The target was a RelB/DinJ family antitoxin from a type II toxin-antitoxin system of Coriobacteriia.

Target sequence: MRIDADLKAAFEGTLRGIGVDPTCAMRSFAFQIVLEGSIPFDPVDAGFEAGGKTAVTSVKIPEDVAGEMESVLKGLGTNFSQAVRLLALQTTALGGMPFAAGIPREAS

Starting antibody Fv, with heavy (HC) and light (LC) chains each numbered sequentially: VH: EVQLVQSGAEVKKPGSSVKVSCKASGGSFRSPILSWVRQAPGQGLEWMGAIRLLRGYTNYAQKFQGRVTITADESTSTAYMELSSLRSEDTAVYYCARRELRRSNLSYWGQGTLVTVSS VL: NFMLTQPHSVSESPGKTVTISCTRSSGNIGGALVQWYQQRPGSAPTTVIYEDNKRPSGVPDRFSGSIDSSSNSASLTISGLKTEDEADYYCQSAEGGKLGLIFGGGTKLTVL

A model of the two together, with the target as the first chain:
Amino acid sequence: MRIDADLKAAFEGTLRGIGVDPTCAMRSFAFQIVLEGSIPFDPVDAGFEAGGKTAVTSVKIPEDVAGEMESVLKGLGTNFSQAVRLLALQTTALGGMPFAAGIPREAS
Amino acid sequence: EVQLVQSGAEVKKPGSSVKVSCKASGGSFRSPILSWVRQAPGQGLEWMGAIRLLRGYTNYAQKFQGRVTITADESTSTAYMELSSLRSEDTAVYYCARRELRRSNLSYWGQGTLVTVSS
Amino acid sequence: NFMLTQPHSVSESPGKTVTISCTRSSGNIGGALVQWYQQRPGSAPTTVIYEDNKRPSGVPDRFSGSIDSSSNSASLTISGLKTEDEADYYCQSAEGGKLGLIFGGGTKLTVL
């Protein structure tokens, strides 16, 4: 998938600054989308200035999870590339992960 | 099977607020997105907003931003929609509707609550 | 945001086939999933097609849904029309990866 190169650098720098591997963060995000049936945070307009250059990023996700995740996202009118873009924007704006992995305590 | 039972019809004056309840029975925490949809007499369906029950996140249609508040009380399995600064054009049937985790459609609908705004 | 445009009304005789269109104003119709709801007077809507072309349990197989990328539209097709099919029909899609839903304006189906 393609993402603005400056946004990708900001996202990865933010995560590495808190000791989180960006590939693990993206994989955890995919699992969380399936688990919750939605994007696991409320996306906000972070006002990021795009540099105009694109970069390629990829993450391996088990096929059954990827299929289910893509169906969830399509039901929301989006796709994984756009969802990762939202994750990168929110992570950069917050200075950290915008969600916690696993089922929220209130749901159990 | 999920059932959604809404509070009864209300008559309101312009400028006041209304709070409609939607009590769920059945279902699991895995069917967590609840929408409010209204329908003015003789008109189509209009999405007002939704709540992600699992996390409490809300999202409102731009038209209702600032006037609508959607909340939920998990202990009573009840969601609420409050619409403030009522006008005559807010006269409508208000529905709550719930999406199942693994489907994109609104699978379960409440019976509707008629709110009439008149002097 | 986009709009979903439906014809205001359609009519057809019992036993015939009707198709109700749902045209998306901007962006790709196939980029989101389309639902179809039936609403009879005085009742809440019920789903007849979800996720473009799937039928819920209890919906007759004479109801079908399709997507046409070239016209940027979805269609609900009802074959073998019965008088009980007389209702309003709404298409619905989603926007922006948030919880937001977009409904078509609705189509009144009359079975003559």
């Amino acid at each position: 998938m393609r993402i603005d190169a400056d946004l990708k650098a900001a996202f990865e720098g933010t995560l590495r600054g808190i000791g989180v591997d960006p590939t693990c963060a993206m994989r955890s995000f995919a699992f969380q989308i399936v688990l919750e049936g939605s994007i696991p945070f409320d996306p906000v307009d972070a006002g990021f200035e795009a540099g105009g250059k694109t970069a390629v990023t990829s993450v391996k996700i088990p096929e059954d999870v990827a299929g289910e995740m893509e169906s969830v996202l399509k039901g929301l009118g989006t796709n994984f590339s756009q969802a990762v873009r939202l994750l990168a924007l929110q992570t950069t704006a917050l200075g950290g992960m915008p969600f916690a992995a696993g089922i929220p305590r209130e749901a159990s | 099977e999920v059932q959604l039972v809404q509070s009864g019809a209300e008559v309101k004056k312009p400028g006041s607020s209304v709070k409609v309840s939607c009590k769920a029975s059945g279902g699991s925490f895995r069917s967590p997105i609840l929408s409010w949809v209204r329908q003015a007499p003789g008109q189509g369906l209009e999405w007002m907003g939704a709540i992600r029950l699992l996390r409490g996140y809300t999202n409102y249609a731009q038209k209702f931003q600032g006037r609508v508040t959607i909340t939920a009380d998990e202990s009573t399995s009840t969601a609420y929609m409050e619409l403030s600064s009522l006008r005559s054009e807010d006269t409508a049937v208000y529905y709550c509707a719930r999406r199942e985790l693994r489907r994109s459609n609104l699978s379960y609908w409440g019976q509707g609550t008629l709110v009439t705004v008149s002097s | 945001n986009f709009m979903l445009t439906q014809p205001h009304s359609v009519s057809e005789s019992p036993g015939k086939t009707v198709t109700i269109s749902c045209t998306r104003s901007s962006g790709n119709i196939g980029g989101a999933l389309v639902q179809w709801y039936q609403q009879r007077p005085g009742s809440a809507p019920t789903t007849v097609i979800y996720e473009d072309n799937k039928r819920p349990s209890g919906v007759p197989d004479r109801f079908s849904g399709s997507i046409d990328s070239s016209s940027n539209s979805a269609s609900l097709t009802i074959s073998g029309l019965k008088t009980e099919d007389e209702a309003d029909y709404y298409c619905q899609s989603a926007e922006g990866g948030k919880l937001g839903l977009i409904f078509g304006g609705g189509t009144k189906l009359t079975v003559l």

All structures and binding effects described here were predicted by computation rather than measured.

HC Arg55Lys was predicted to reduce engagement of the target. In the starting design, this CDR-H2 arginine formed a salt bridge with target Glu36, hydrogen-bonded to the Pro40 backbone and lay against Pro40 and Pro104. The lysine variant could not be placed reliably, but the loss suggested that positive charge alone could not replace the branched guanidinium group.

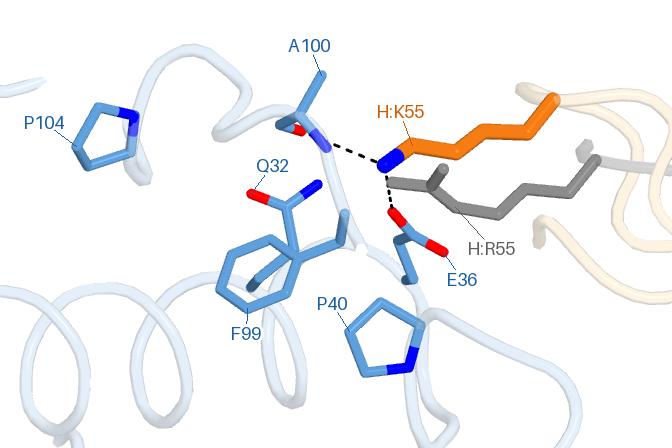
HC Arg55Lys, with the old side chain in gray, the new in orange, and target residues including Glu36, Pro40 and Pro104 in blue. Here and below, any dashes link polar atoms that lie close in one sampled model; the description keeps to bonds found in a majority of the models.

For LC Glu95Ala, the predicted outcome was unchanged affinity. The CDR-L3 glutamate only grazed target Leu76, and alanine made similarly marginal contact with Leu76 and Gly77, so the acid appeared dispensable. The starting design remained the current lead.

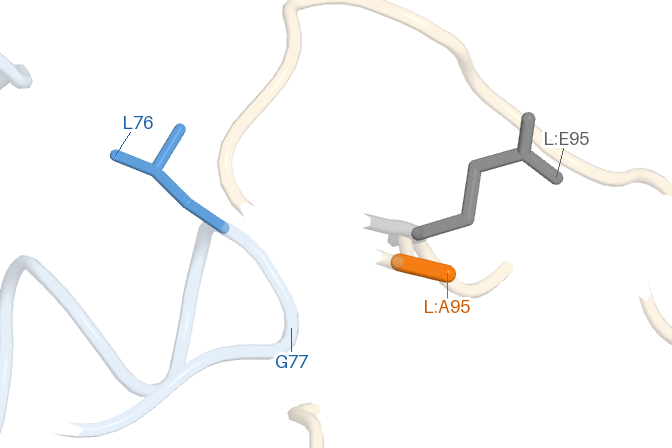
LC Glu95Ala beside target Leu76 and Gly77.

When the binder was changed by HC Arg55Gly, modelled binding was severely impaired. No dependable bound structure emerged, but glycine has no side chain with which to reach target Glu36, Pro40 or Pro104, which plausibly explained why it fared worse than lysine.

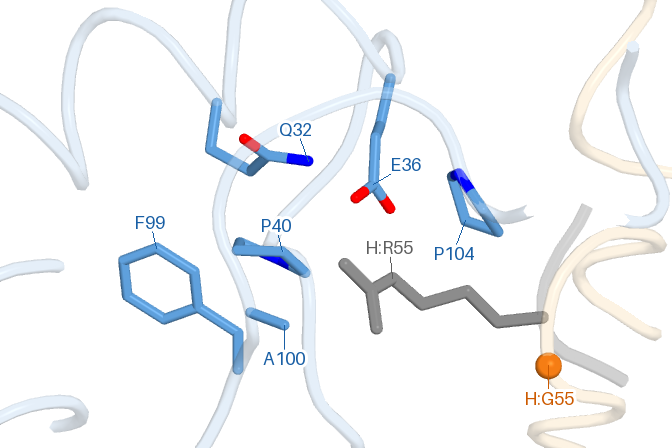
HC Arg55Gly, laid onto the earlier design's pose, with target Glu36, Pro40 and Pro104.

The computed effect of HC Leu101Ser on target engagement was a loss. This CDR-H3 leucine had rested against target Glu36. A small polar residue may have offered too little nonpolar surface, although the variant's bound arrangement was too uncertain to confirm this.

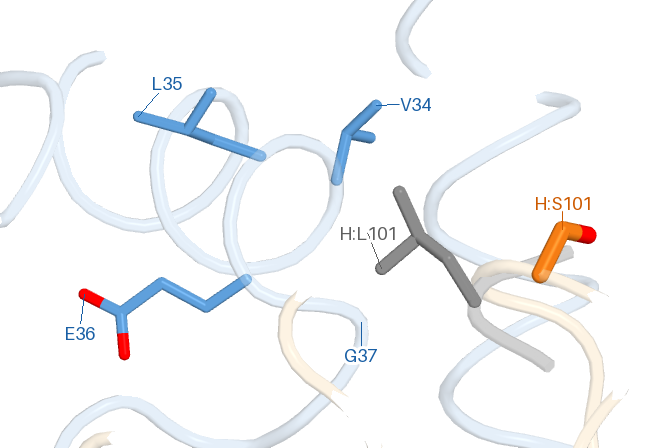
HC Leu101Ser with target Val34, Leu35, Glu36 and Gly37.

For LC Leu33Phe, the prediction was a gain of affinity. The CDR-L1 leucine had contacted target Lys74 and Gly75, whereas phenylalanine lay against Ser71 and Lys74 and kept the main-chain hydrogen bond to Lys74. Its ring probably covered this helix better. HC Arg102 also gained a hydrogen bond to the target Val34 backbone, and the variant became the current lead.

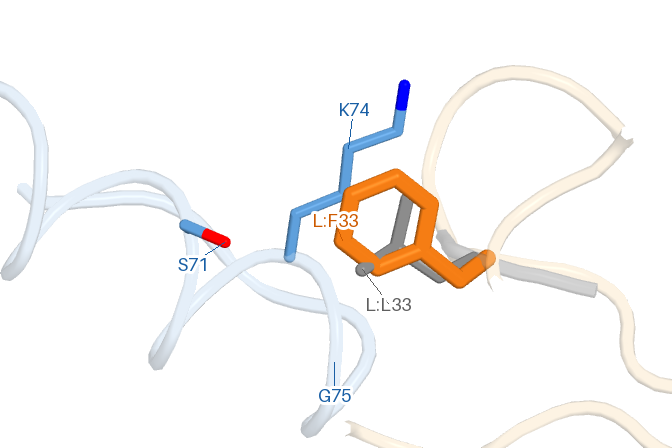
LC Leu33Phe with target Ser71, Lys74 and Gly75.

Once LC Gly97Pro was added, predicted binding was greatly enhanced. The CDR-L3 glycine had made a main-chain hydrogen bond with target Leu76; proline, which lacks an amide hydrogen, instead nestled against Pro43, Thr78 and Leu86. HC Tyr57 and LC Lys98 also gained contact with target Pro43. The added packing, perhaps with a stiffer loop, apparently outweighed the loss of that bond and of those from HC Arg102 to target Val34 and LC Phe33 to target Lys74. The change was carried forward.

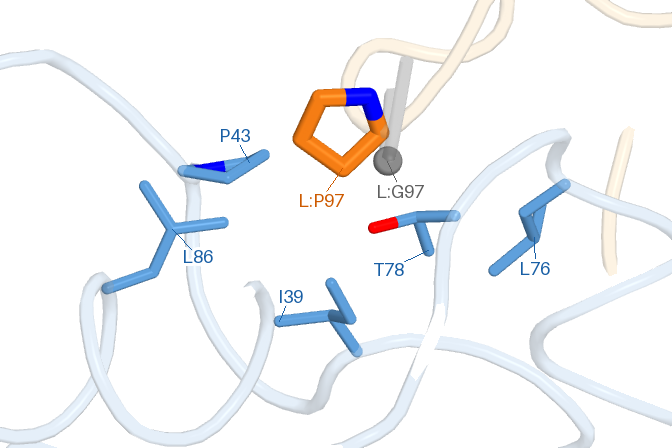
LC Gly97Pro with target Pro43, Leu76, Thr78 and Leu86.

LC Ala32Asp was expected to weaken engagement of the target. The CDR-L1 alanine scarcely reached target Lys74 and Gly77. Aspartate settled against Gly77 but formed no salt bridge with Lys74, so its charge may have gone uncompensated. Elsewhere, HC Tyr57 lost its hydrogen bond to the target Ile39 backbone and its contact with Pro43. Alanine was retained.

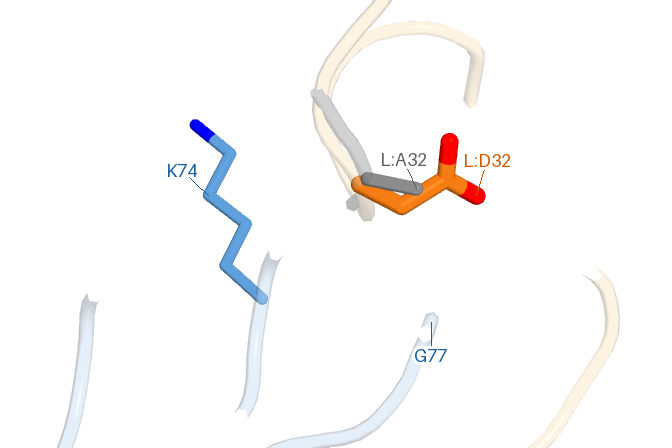
LC Ala32Asp beside target Lys74 and Gly77.

For HC Leu54Ile, the computed outcome was a loss of affinity. The CDR-H2 leucine touched target Glu36 and Pro104, while isoleucine touched Pro104 and Glu106. Since both are hydrophobic, branching nearer the backbone probably spoiled the fit against Glu36. The change was not kept.

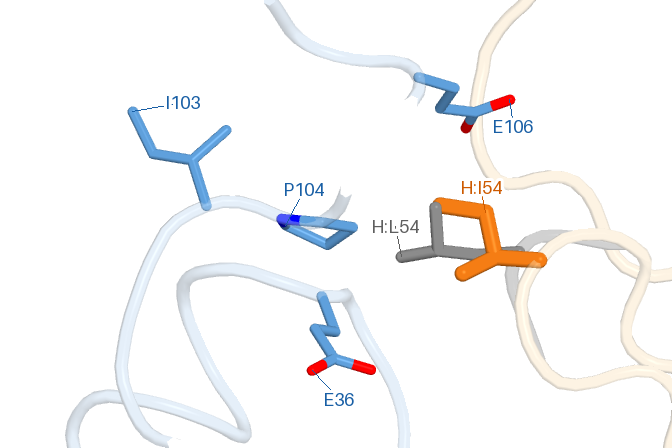
HC Leu54Ile with target Glu36, Pro104 and Glu106.

Introducing HC Leu101Pro had no net effect on modelled binding. In the current lead, the leucine now only skimmed target Leu35, Glu36 and Gly37, and proline likewise skimmed Glu36. HC Arg99 gained contact with target Leu76 and HC Arg102 recovered its bond to Val34, without evident benefit. Leucine stayed.

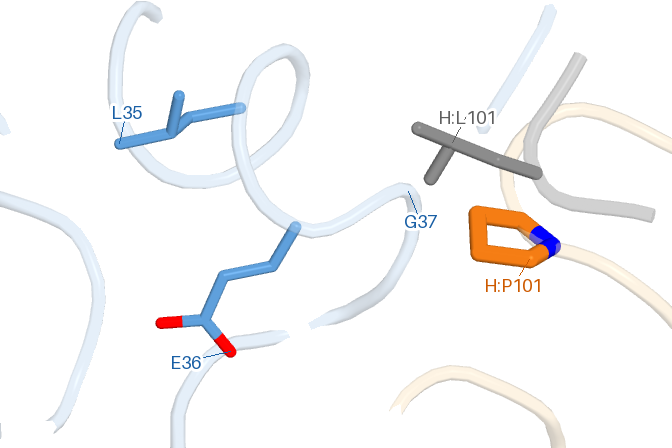
HC Leu101Pro with target Leu35, Glu36 and Gly37.

The predicted result of HC Arg52Asn was improved engagement. In the current lead, this CDR-H2 arginine lay against target Glu36 and Ser38, forming a salt bridge with Glu36 and hydrogen bonds to its backbone and to Ser38. Asparagine kept only the Ser38 bond, while HC Leu54 gained contact with target Arg105 and HC Arg102 bonded to the Val34 backbone. The local contacts did not explain the gain, though a compact neutral residue may have eased crowding near HC Arg55, which also paired with target Glu36. This variant became the current lead.

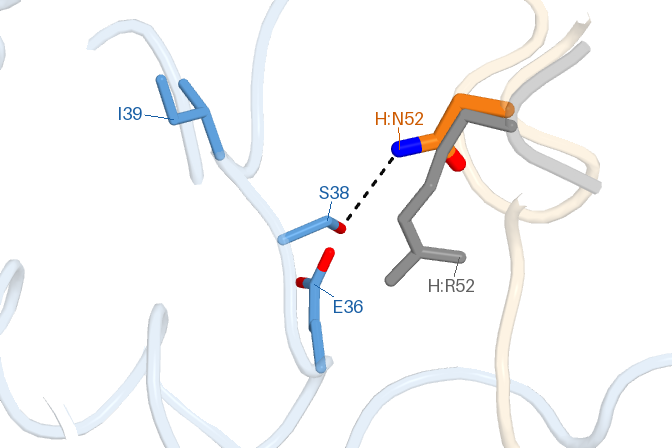
HC Arg52Asn with target Glu36, Ser38 and Ile39.

For HC Leu101Tyr, predicted affinity was about the same. Where leucine had brushed target Leu35 to Gly37, tyrosine hydrogen-bonded to the Val34 backbone. New bonds also joined HC Ser28 to target Glu106 and HC Arg99 to the Gly75 backbone. Such bonds may merely have repaid the cost of displacing water, and the change was not adopted.

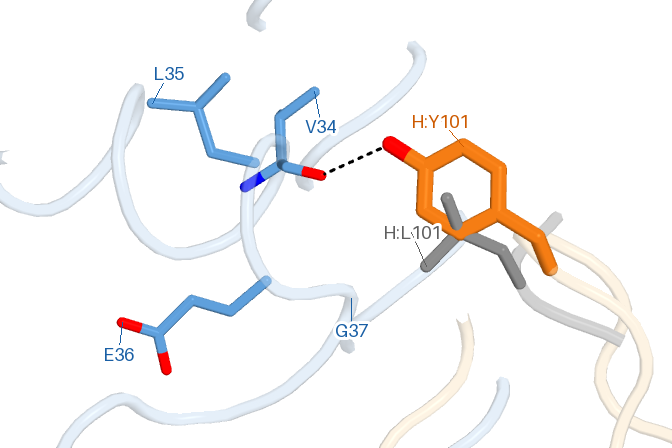
HC Leu101Tyr with target Val34, Leu35, Glu36 and Gly37.

When the binder received HC Tyr57Arg, computed binding fell sharply. The CDR-H2 tyrosine hydrogen-bonded to the target Ile39 backbone and lay along Phe41, Asp42 and Pro43. Arginine instead paired with Glu36, bonded to the Pro40 backbone and contacted Pro40 and Phe41. HC Arg55 lost its hold on Pro40, suggesting that the two arginines competed, and new backbone bonds elsewhere did not make up for the missing tyrosine.

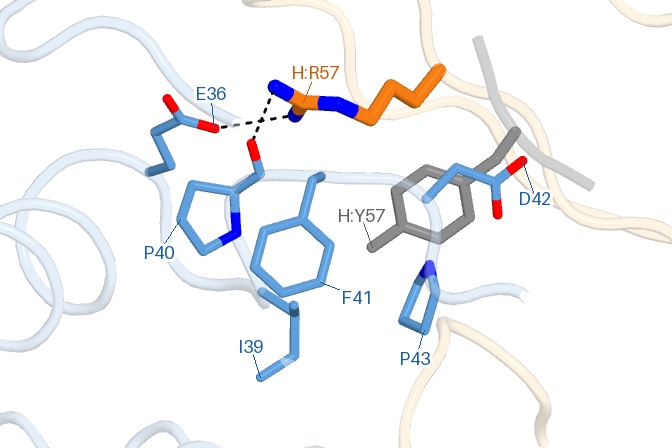
HC Tyr57Arg with target Glu36 and Ile39 to Pro43.

HC Ile33Gln left predicted engagement essentially unchanged. The CDR-H1 isoleucine leaned on target Ser38, whereas glutamine found no lasting partner. Gains elsewhere, including HC Pro32 against target Gly37, may have balanced losses at Arg105 and Val34. The current lead stood.

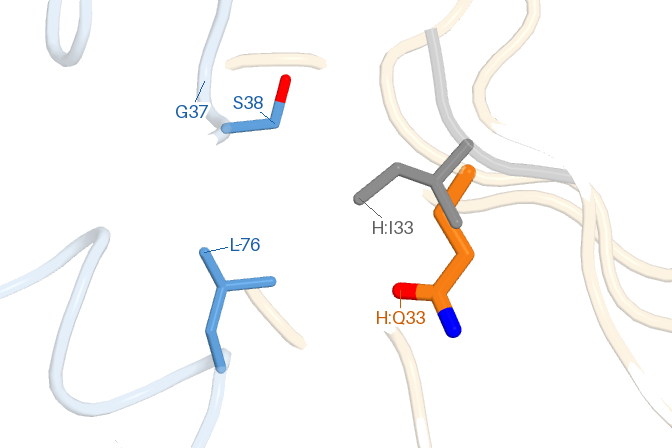
HC Ile33Gln with target Gly37, Ser38 and Leu76.

For HC Tyr57Ile, the modelled outcome was a large loss of affinity. Isoleucine preserved contact with target Phe41 and Asp42 but neither bonded to Ile39 nor reached Pro43. HC Leu54 also parted from target Arg105, and LC Phe33 from Gly75. Hydrophobicity alone therefore seemed insufficient.

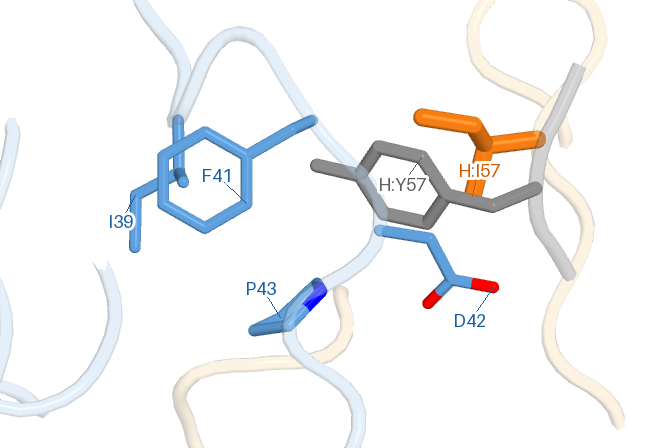
HC Tyr57Ile with target Ile39, Phe41, Asp42 and Pro43.

With HC Tyr57His, predicted binding was strongly impaired. Histidine also contacted target Phe41 and Asp42 while missing Ile39 and Pro43, and a new bond from LC Lys98 to the Pro43 backbone did not compensate. Its shorter ring presumably could not span this loop as tyrosine did.

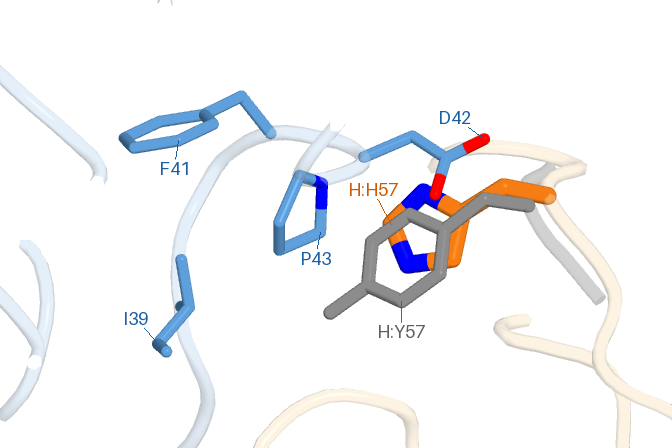
HC Tyr57His with target Ile39, Phe41, Asp42 and Pro43.

The best design combined LC Leu33Phe, LC Gly97Pro and HC Arg52Asn. It had a confidently modelled interface and was predicted to bind far better than the start.

Final sequence: VH: EVQLVQSGAEVKKPGSSVKVSCKASGGSFRSPILSWVRQAPGQGLEWMGAINLLRGYTNYAQKFQGRVTITADESTSTAYMELSSLRSEDTAVYYCARRELRRSNLSYWGQGTLVTVSS VL: NFMLTQPHSVSESPGKTVTISCTRSSGNIGGAFVQWYQQRPGSAPTTVIYEDNKRPSGVPDRFSGSIDSSSNSASLTISGLKTEDEADYYCQSAEGPKLGLIFGGGTKLTVL

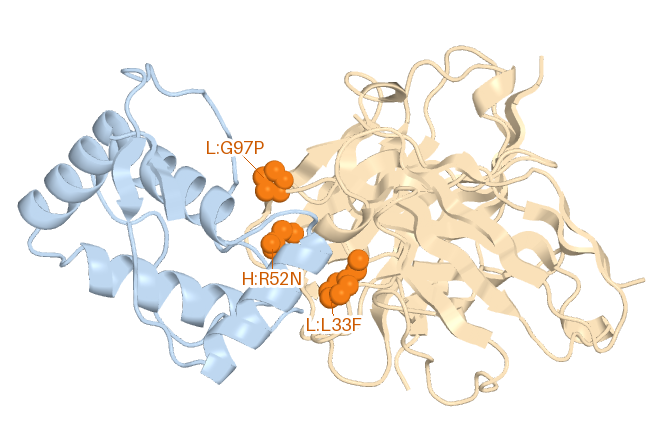
The final complex, with the target in pale blue, the binder in pale orange and side chains differing from the start as orange spheres.

Overall, the predictions favored a binder that held the target's Glu36 to Pro43 stretch through CDR-H2. They called for arginine at HC 55, linking target Glu36 and the Pro40 backbone, and tyrosine at HC 57, reaching both the Ile39 backbone and Pro43. Leucine suited HC 54, against target Glu36 and Pro104, and a compact neutral asparagine suited HC 52, beside target Ser38. On the light chain, they favored packing: proline at LC 97 against target Pro43, Thr78 and Leu86, and phenylalanine at LC 33 along the helix bearing Ser71 and Lys74.

The changes tried at LC 95 and HC 33 mattered little, as did proline or tyrosine at HC 101, although serine there was unfavorable in the starting design. The predictions also weighed against aspartate at LC 32, isoleucine at HC 54 and every replacement tried at HC 55 or HC 57. Added hydrogen bonds and salt bridges were a less reliable guide to predicted affinity than the shape and reach of each side chain.